# Recognizing a β-sheet face of Cas2 with a nanobody

A β-sheet face poses a problem of fit: a binder must cover exposed nonpolar side chains without leaving their polar neighbours short of hydrogen bonds. This site on the bacterial CRISPR-associated endoribonuclease Cas2 lies mostly on strands and mixes aliphatic, aromatic, amide and charged groups.

Target sequence: MTTYVLYDIPNDAIRTRVAEVCKDYGLQRVQFSAFLGTLTRNKREELYLRIGDVLGDASGKILIQPVCDKDLRTCLTIDNPLDEDDPSDDRTVDAAGH

Starting nanobody: QVQLVESGGGLVQPGGSLRLSCAASGRYSPIFSFVFLAWFRQAPGQGLEAVATIMVVFDGTYYADSVKGRFTISRDNSKNTLYLQMNSLRAEDTAVYYCAAWDYVSPSYSYWGQGTLVTVSS

Predicted starting complex, target first:
Amino acid sequence: MTTYVLYDIPNDAIRTRVAEVCKDYGLQRVQFSAFLGTLTRNKREELYLRIGDVLGDASGKILIQPVCDKDLRTCLTIDNPLDEDDPSDDRTVDAAGH
Amino acid sequence: QVQLVESGGGLVQPGGSLRLSCAASGRYSPIFSFVFLAWFRQAPGQGLEAVATIMVVFDGTYYADSVKGRFTISRDNSKNTLYLQMNSLRAEDTAVYYCAAWDYVSPSYSYWGQGTLVTVSS
Repeated sequence: MTTYVLYDIPNDAIRTRVAEVCKDYGLQRVQFSAFLGTLTRNKREELYLRIGDVLGDASGKILIQPVCDKDLRTCLTIDNPLDEDDPSDDRTVDAAGH
Repeated sequence: QVQLVESGGGLVQPGGSLRLSCAASGRYSPIFSFVFLAWFRQAPGQGLEAVATIMVVFDGTYYADSVKGRFTISRDNSKNTLYLQMNSLRAEDTAVYYCAAWDYVSPSYSYWGQGTLVTVSS
């Protein structure tokens, strides 16, 4: 299931450690403090515990948000044609890695 | 569909200020439902640069180094509007400014405004 990992962690060392854990689970960075990829339920729950241990008692907020394929497919059926002359078409790869 | 419309661009002297607005409209797409809301800019002959971003769920803000301390991104959910307050403007801030939105189900910036021109000149 497609899964976002979003976080707001003030401590630089802990934030770096969380990012490395996300990479270990095969997630791709898509923005500052944001990762995206495919996780099973078991791997998502495992990631939750692992990141919780890294954060410990330090200040921070973490969201692990699954998005089901049905919701993705429903949104993709909206006919929104890509305009090749629009600079935004060129930018979708640079910002999001898609 | 979400439609984004920028406003507030214009001609301003160096050291001046402008406030850009981005009104979102369309069915079932309030700005609080996005993953990211952002301002990008494109100077003549240059690529797009991400200027300022909000991670909506935590209201976390991120700025390009070139604008830190001078620009502030914000939003007003009741007006469905994203803002960019630009202070201490410089000639190098001259660009077309775009707002953009990233929703959960289209994992990229899929919604873009048409842009508003900011010119910083003596």

Every structure and binding effect described here is computed, not measured. Numbering runs sequentially along each chain and follows no antibody scheme. Residues belong to the nanobody unless assigned to the target. Each mutant is built on and compared with the template, the best design so far.

## 1. M55Y/W102V

Against the target, M55Y/W102V is predicted to perform far worse than the template. M55 in CDR2 lies against target L6 and S33, while W102 in CDR3 hydrogen-bonds to target Y4 and covers target V30. The mutant has no reliable pose. A rigid ring may fit badly at 55, and valine cannot replace an indole, but their effects are not separated.

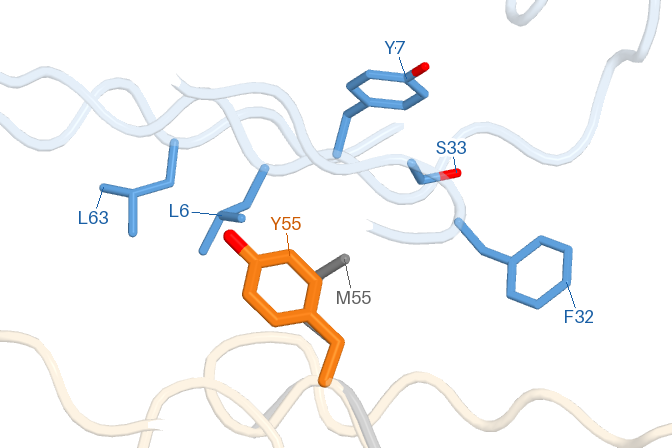
M55Y overlaid on the template's pose near target L6, F32 and S33, with the old side chain gray, the new one orange and target residues blue. Here and below, any dashes link polar atoms that lie close in one sampled model; the discussion ignores those that don't recur across predictions.

## 2. V35L/Y104L

Relative to the template, V35L/Y104L makes the nanobody a poorer predicted binder. In CDR1, residue 35 keeps target Y4 but loses target L6. In CDR3, residue 104 still meets target Y4 and Q65 but gives up target V67 and the backbone hydrogen bond to target Y4. The binder shifts, suggesting that shape matters here as well as hydrophobicity.

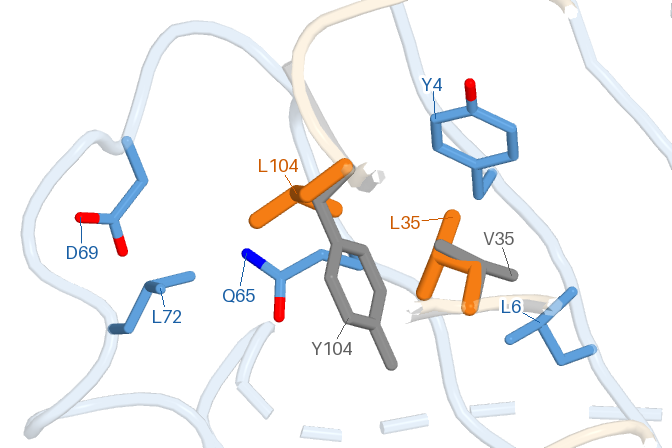
V35L/Y104L near target Y4, L6 and Q65, with the template overlaid on the new pose.

## 3. G60S/S108Y

The affinity of G60S/S108Y is estimated to be higher than the template's. Neither original residue holds a steady contact. In an adjusted pose, S60 in CDR2 hydrogen-bonds to target D8, while Y108 in CDR3 finds no lasting partner. A hydroxyl suits a carboxylate and may explain the gain, although the serine is not tested alone. Both swaps enter the template.

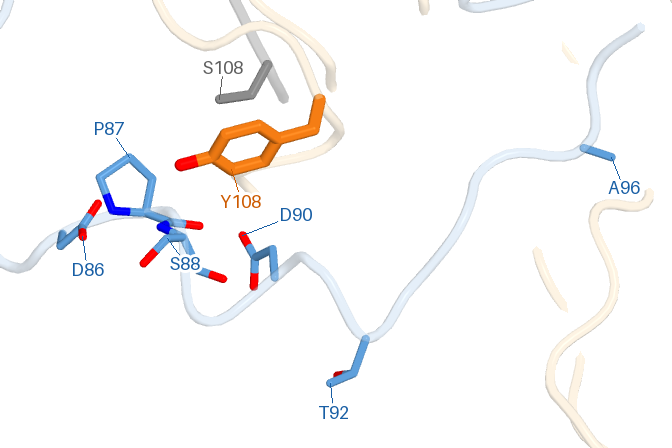
S108Y with target D86, P87, S88 and D90.

## 4. Y28G/F32S

Predicted binding under Y28G/F32S is improved. Neither CDR1 position steadily touches the target before or after, so local contacts do not explain the result. The pose changes and D103 in CDR3 gains a salt bridge with target R73, which may point to an indirect effect of removing the rings. Both swaps are carried forward.

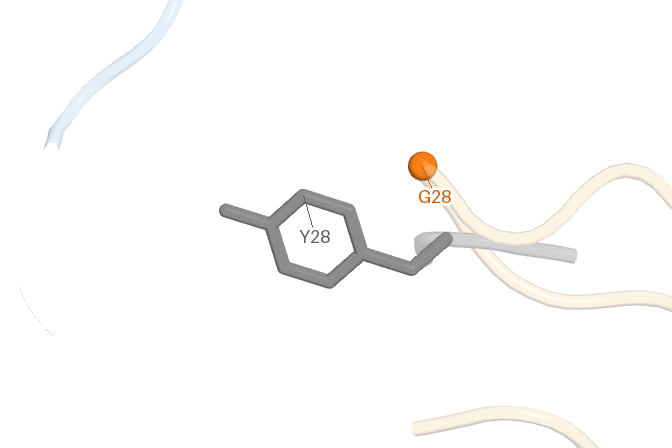
Y28G with the template overlaid on the new pose and no target residue near enough to draw.

## 5. Y104W/P107G

Y104W/P107G is predicted to outperform the template. W104 retains the backbone hydrogen bond to target Y4 and the packing against target Y4 and Q65, and its larger ring also reaches target L6. Residue 107 only grazes target Y4 and L36, as before. The binder moves, and the D103 salt bridge disappears. Wider nonpolar coverage may be responsible, though glycine could also relax CDR3. The template takes both swaps.

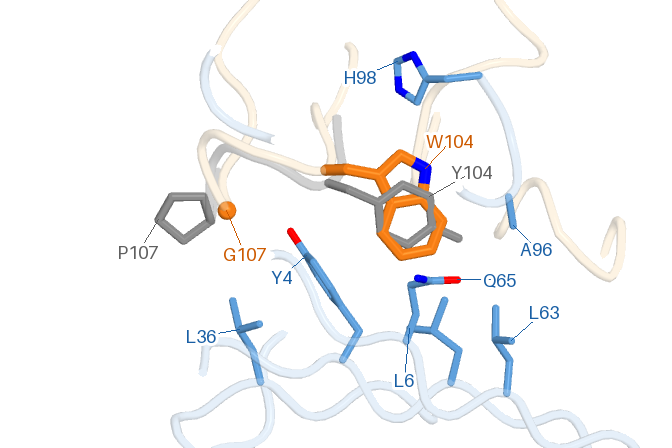
Y104W/P107G among target Y4, L6, L36 and Q65.

## 6. W104L/G107R

W104L/G107R yields a poorer predicted binder than the template. In a shifted pose, L104 keeps the backbone hydrogen bond and packing at target Y4 but trades target L6 and Q65 for target V67. R107 hydrogen-bonds to target T2 and rests against target T2 and L36. These additions apparently fail to repay the loss of the indole.

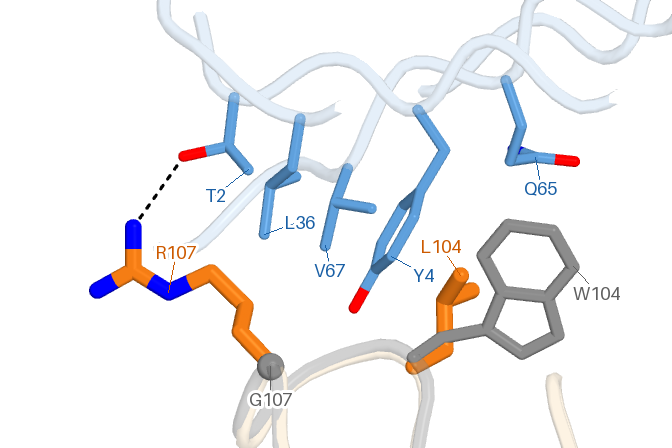
W104L/G107R near target T2, Y4, L36 and V67, with the template overlaid on the new pose.

## 7. F36Y/D103E

The estimated affinity of F36Y/D103E is far below the template's. F36 in CDR1 sits against target Q31 and A34, whereas D103 only brushes target Y4. The mutant cannot be placed with confidence. An added hydroxyl at 36 may lack room or a partner, but the longer acid at 103 could also contribute.

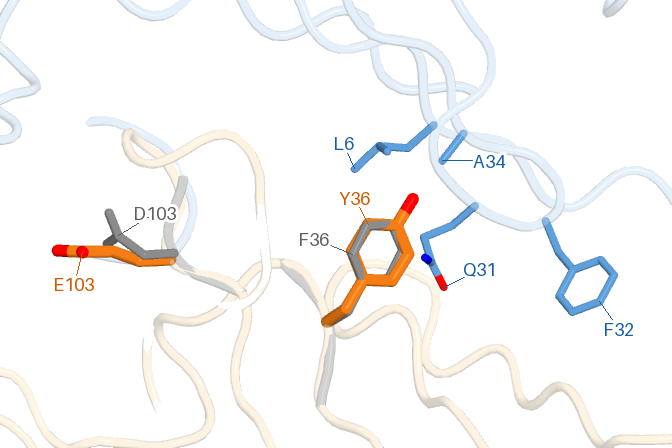
F36Y/D103E overlaid on the template's pose near target Q31, F32 and A34.

## 8. W102L/W104L

Modelled binding under W102L/W104L is severely impaired. Both tryptophans hydrogen-bond to target Y4, W104 through the backbone, and together they cover target Y4, L6, V30, Q31 and Q65. No dependable pose remains. Since L104 allows a pose in mutants 2 and 6, losing W102 as well is a plausible cause.

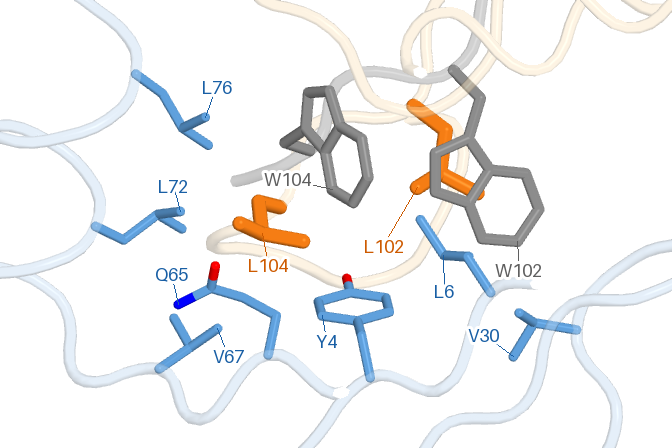
W102L/W104L with target Y4, L6, V30 and Q65.

## 9. S60K/V105M

Against the target, S60K/V105M is expected to do worse than the template. K60 replaces the hydrogen bond to target D8 with a salt bridge and packing. In CDR3, residue 105 moves from target L72, on a helix, to target V67, on a loop, as the pose shifts. The charge pair may not repay the cost of desolvating lysine, or methionine may fit less well than valine.

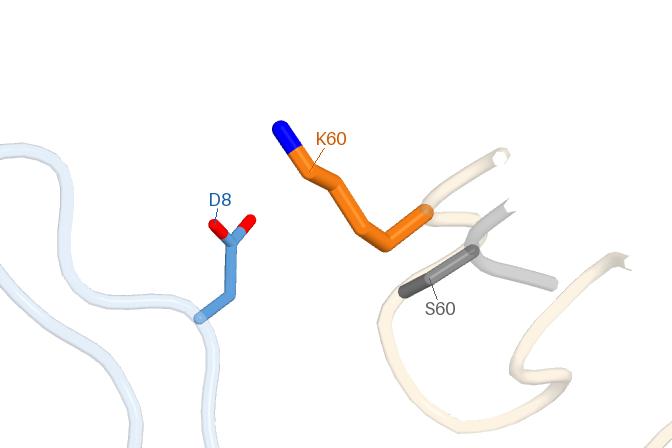
S60K beside target D8.

## 10. F58H/Y62L

F58H/Y62L makes the nanobody a far poorer predicted binder. In CDR2, F58 nestles between target strand segments L6–D8 and K61–L63, and Y62 leans on target F32. The mutant gives no trustworthy arrangement. Smaller, more polar histidine probably suits the leucine-lined patch poorly, although the swap at 62 may share the cost.

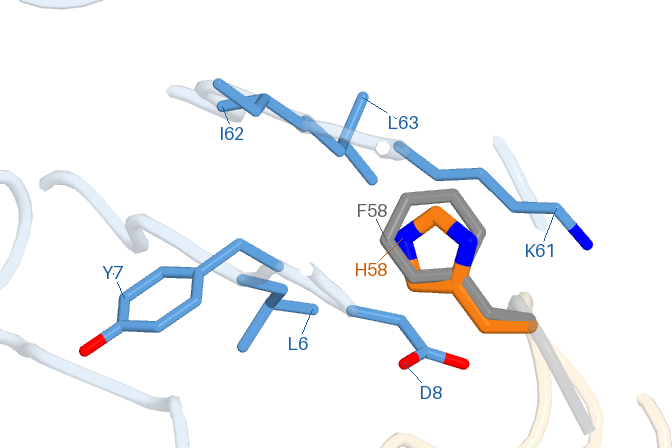
F58H overlaid on the template's pose among target L6, D8, K61 and L63.

## 11. F58T/D103R

The affinity of F58T/D103R is estimated to be much lower than the template's. Threonine is probably too short to span the target strands that F58 bridges, and arginine reverses a charge at the fringe of target Y4. Without a credible pose, the lost ring is only the likelier explanation.

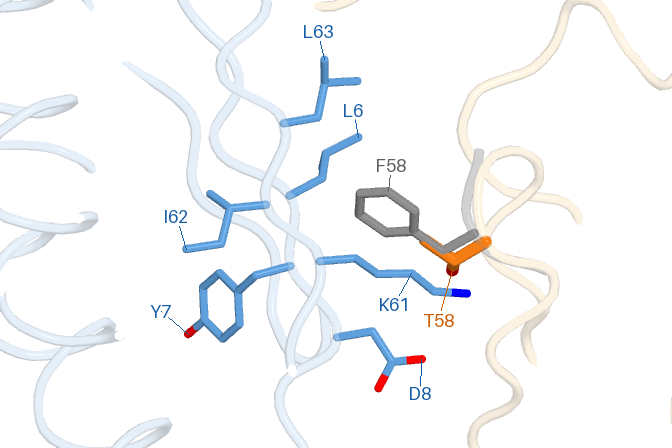
F58T overlaid on the template's pose among target L6, Y7, I62 and L63.

## 12. S32D/V35T

Under S32D/V35T, predicted binding is greatly weakened. S32 has no stable target contact, while V35 touches target Y4 and L6. The mutant's placement is uncertain. Threonine resembles valine in shape but would bring a hydroxyl to a largely nonpolar spot, and the new charge in CDR1 may add a penalty.

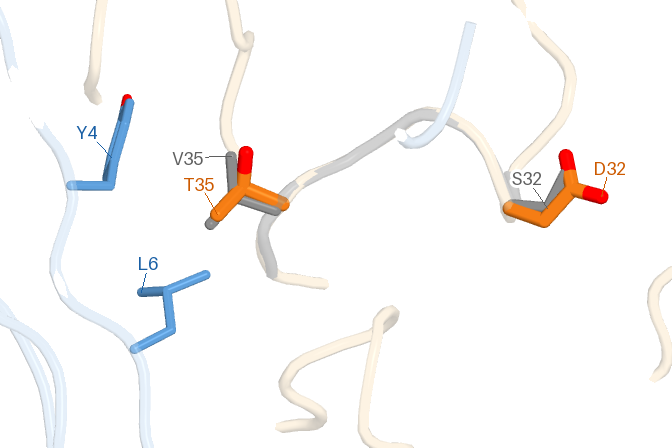
S32D/V35T overlaid on the template's pose beside target Y4 and L6.

## 13. S33D/F36A

S33D/F36A is predicted to fare far worse than the template. S33 in CDR1 has no regular partner, but alanine at 36 removes the ring covering target Q31 and A34. No convincing complex emerges. Together with mutant 7, this suggests a close fit for phenylalanine, though each mutant carries a second swap.

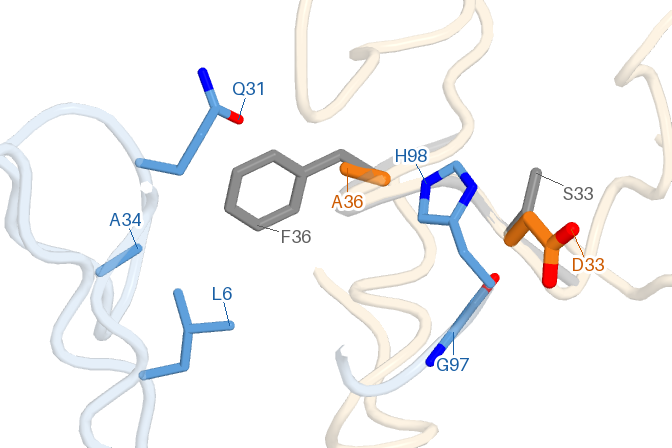
S33D/F36A overlaid on the template's pose near target L6, Q31 and A34.

## 14. M55Y/W104F

Relative to the template, M55Y/W104F gives a much poorer modelled binder. M55 and W104 both adjoin target L6, and the swaps enlarge the first and shrink the second. The new contacts cannot be established. Tyrosine and leucine at 104 permit poses elsewhere, whereas neither M55Y mutant has one, so crowding at 55 is a reasonable suspicion.

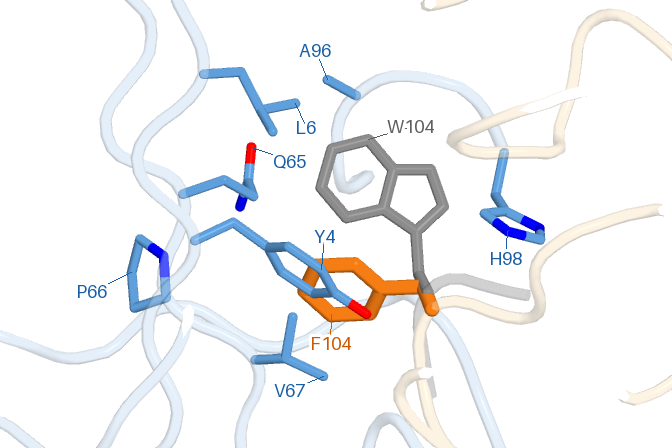
W104F overlaid on the template's pose near target Y4, L6 and Q65.

## 15. Y62V/G107Y

The estimated affinity of Y62V/G107Y is close to the template's. V62 still meets target F32, which T53 and M55 also reach as the binder shifts. Y107 settles against target T2, Y4 and L36. New packing may offset the smaller side chain at 62, or both swaps may be nearly neutral. The template is unchanged.

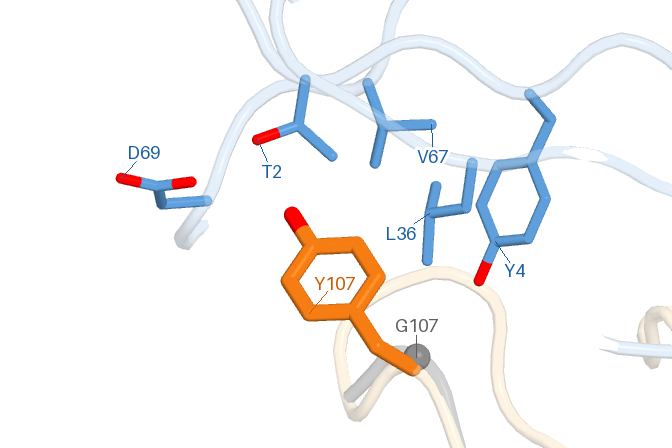
G107Y with target T2, Y4 and L36.

## 16. S60G/V105G

Computed binding under S60G/V105G is sharply impaired. The swaps strip away the hydroxyl that partners target D8 and the side chain that meets target L72, and no reliable pose results. The starting design docks with G60, so the missing valine, or a looser CDR3, probably contributes substantially.

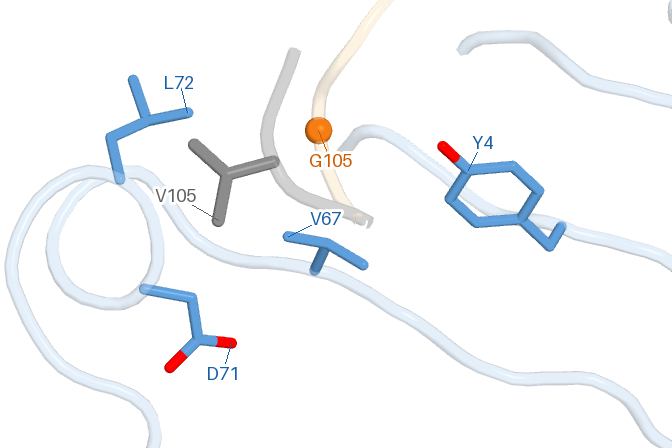
V105G overlaid on the template's pose near target V67, D71 and L72.

## 17. F58K/Y62L

Against the target, F58K/Y62L is predicted to perform far below the template. Lysine would put a positive charge beside target L6, L63 and K61, although the mutant's actual placement is unresolved. Mutant 15 manages without a ring at 62, which points toward the loss of F58 as the larger problem.

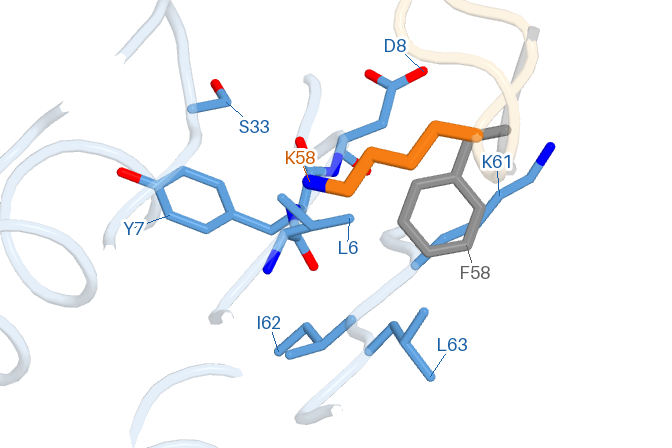
F58K overlaid on the template's pose among target L6, D8, K61 and L63.

## 18. V57Q/Y109V

V57Q/Y109V makes the nanobody a far weaker predicted binder. V57 in CDR2 touches target L63, while Y109 in CDR3 lies against target Q31 and hydrogen-bonds to it. The mutant finds no well-defined pose. Glutamine adds polarity beside a leucine and valine lacks the phenolic hydroxyl, so either swap could be costly.

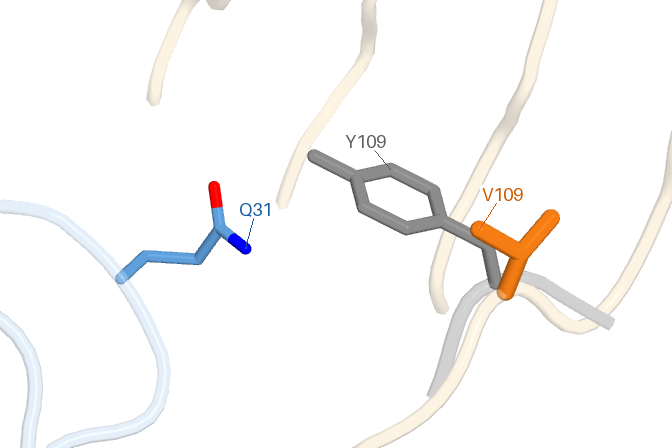
Y109V overlaid on the template's pose beside target Q31.

## What this target asks of a binder

The best design is mutant 5, which carries Y28G/F32S/G60S/Y104W/P107G/S108Y. It has a confidently modelled interface and is predicted to bind far better than the start.

Final sequence: QVQLVESGGGLVQPGGSLRLSCAASGRGSPISSFVFLAWFRQAPGQGLEAVATIMVVFDSTYYADSVKGRFTISRDNSKNTLYLQMNSLRAEDTAVYYCAAWDWVSGYYSYWGQGTLVTVSS

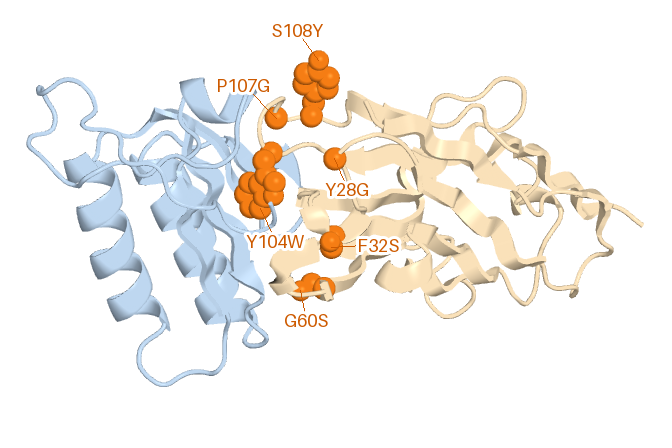
The whole final complex, with the target pale blue, the binder pale orange and side chains that differ from the start as orange spheres.

The predictions favor aromatic coverage of the sheet: F58 across the strands bearing target L6 and L63, F36 against target Q31 and A34, and W102 and W104 around target Y4. Nonpolar V35, M55, V57 and V105 fill the adjoining spaces, while S60 and Y109 supply hydrogen bonds to target D8 and Q31. Positions 62 and 107 look more permissive, accepting valine and tyrosine together. Small residues at 28 and 32 are favored as a pair despite making no steady contact.

Because every mutant carries two swaps, preferences at single positions remain inferences. With that limit, the predictions argue against shrinking the central aromatics, adding polarity at 35, 36, 57 or 58, placing a ring at 55, or exchanging V105 for glycine or methionine. An extra salt bridge or hydrogen bond at the rim is no assurance of better predicted binding when the surrounding packing also changes.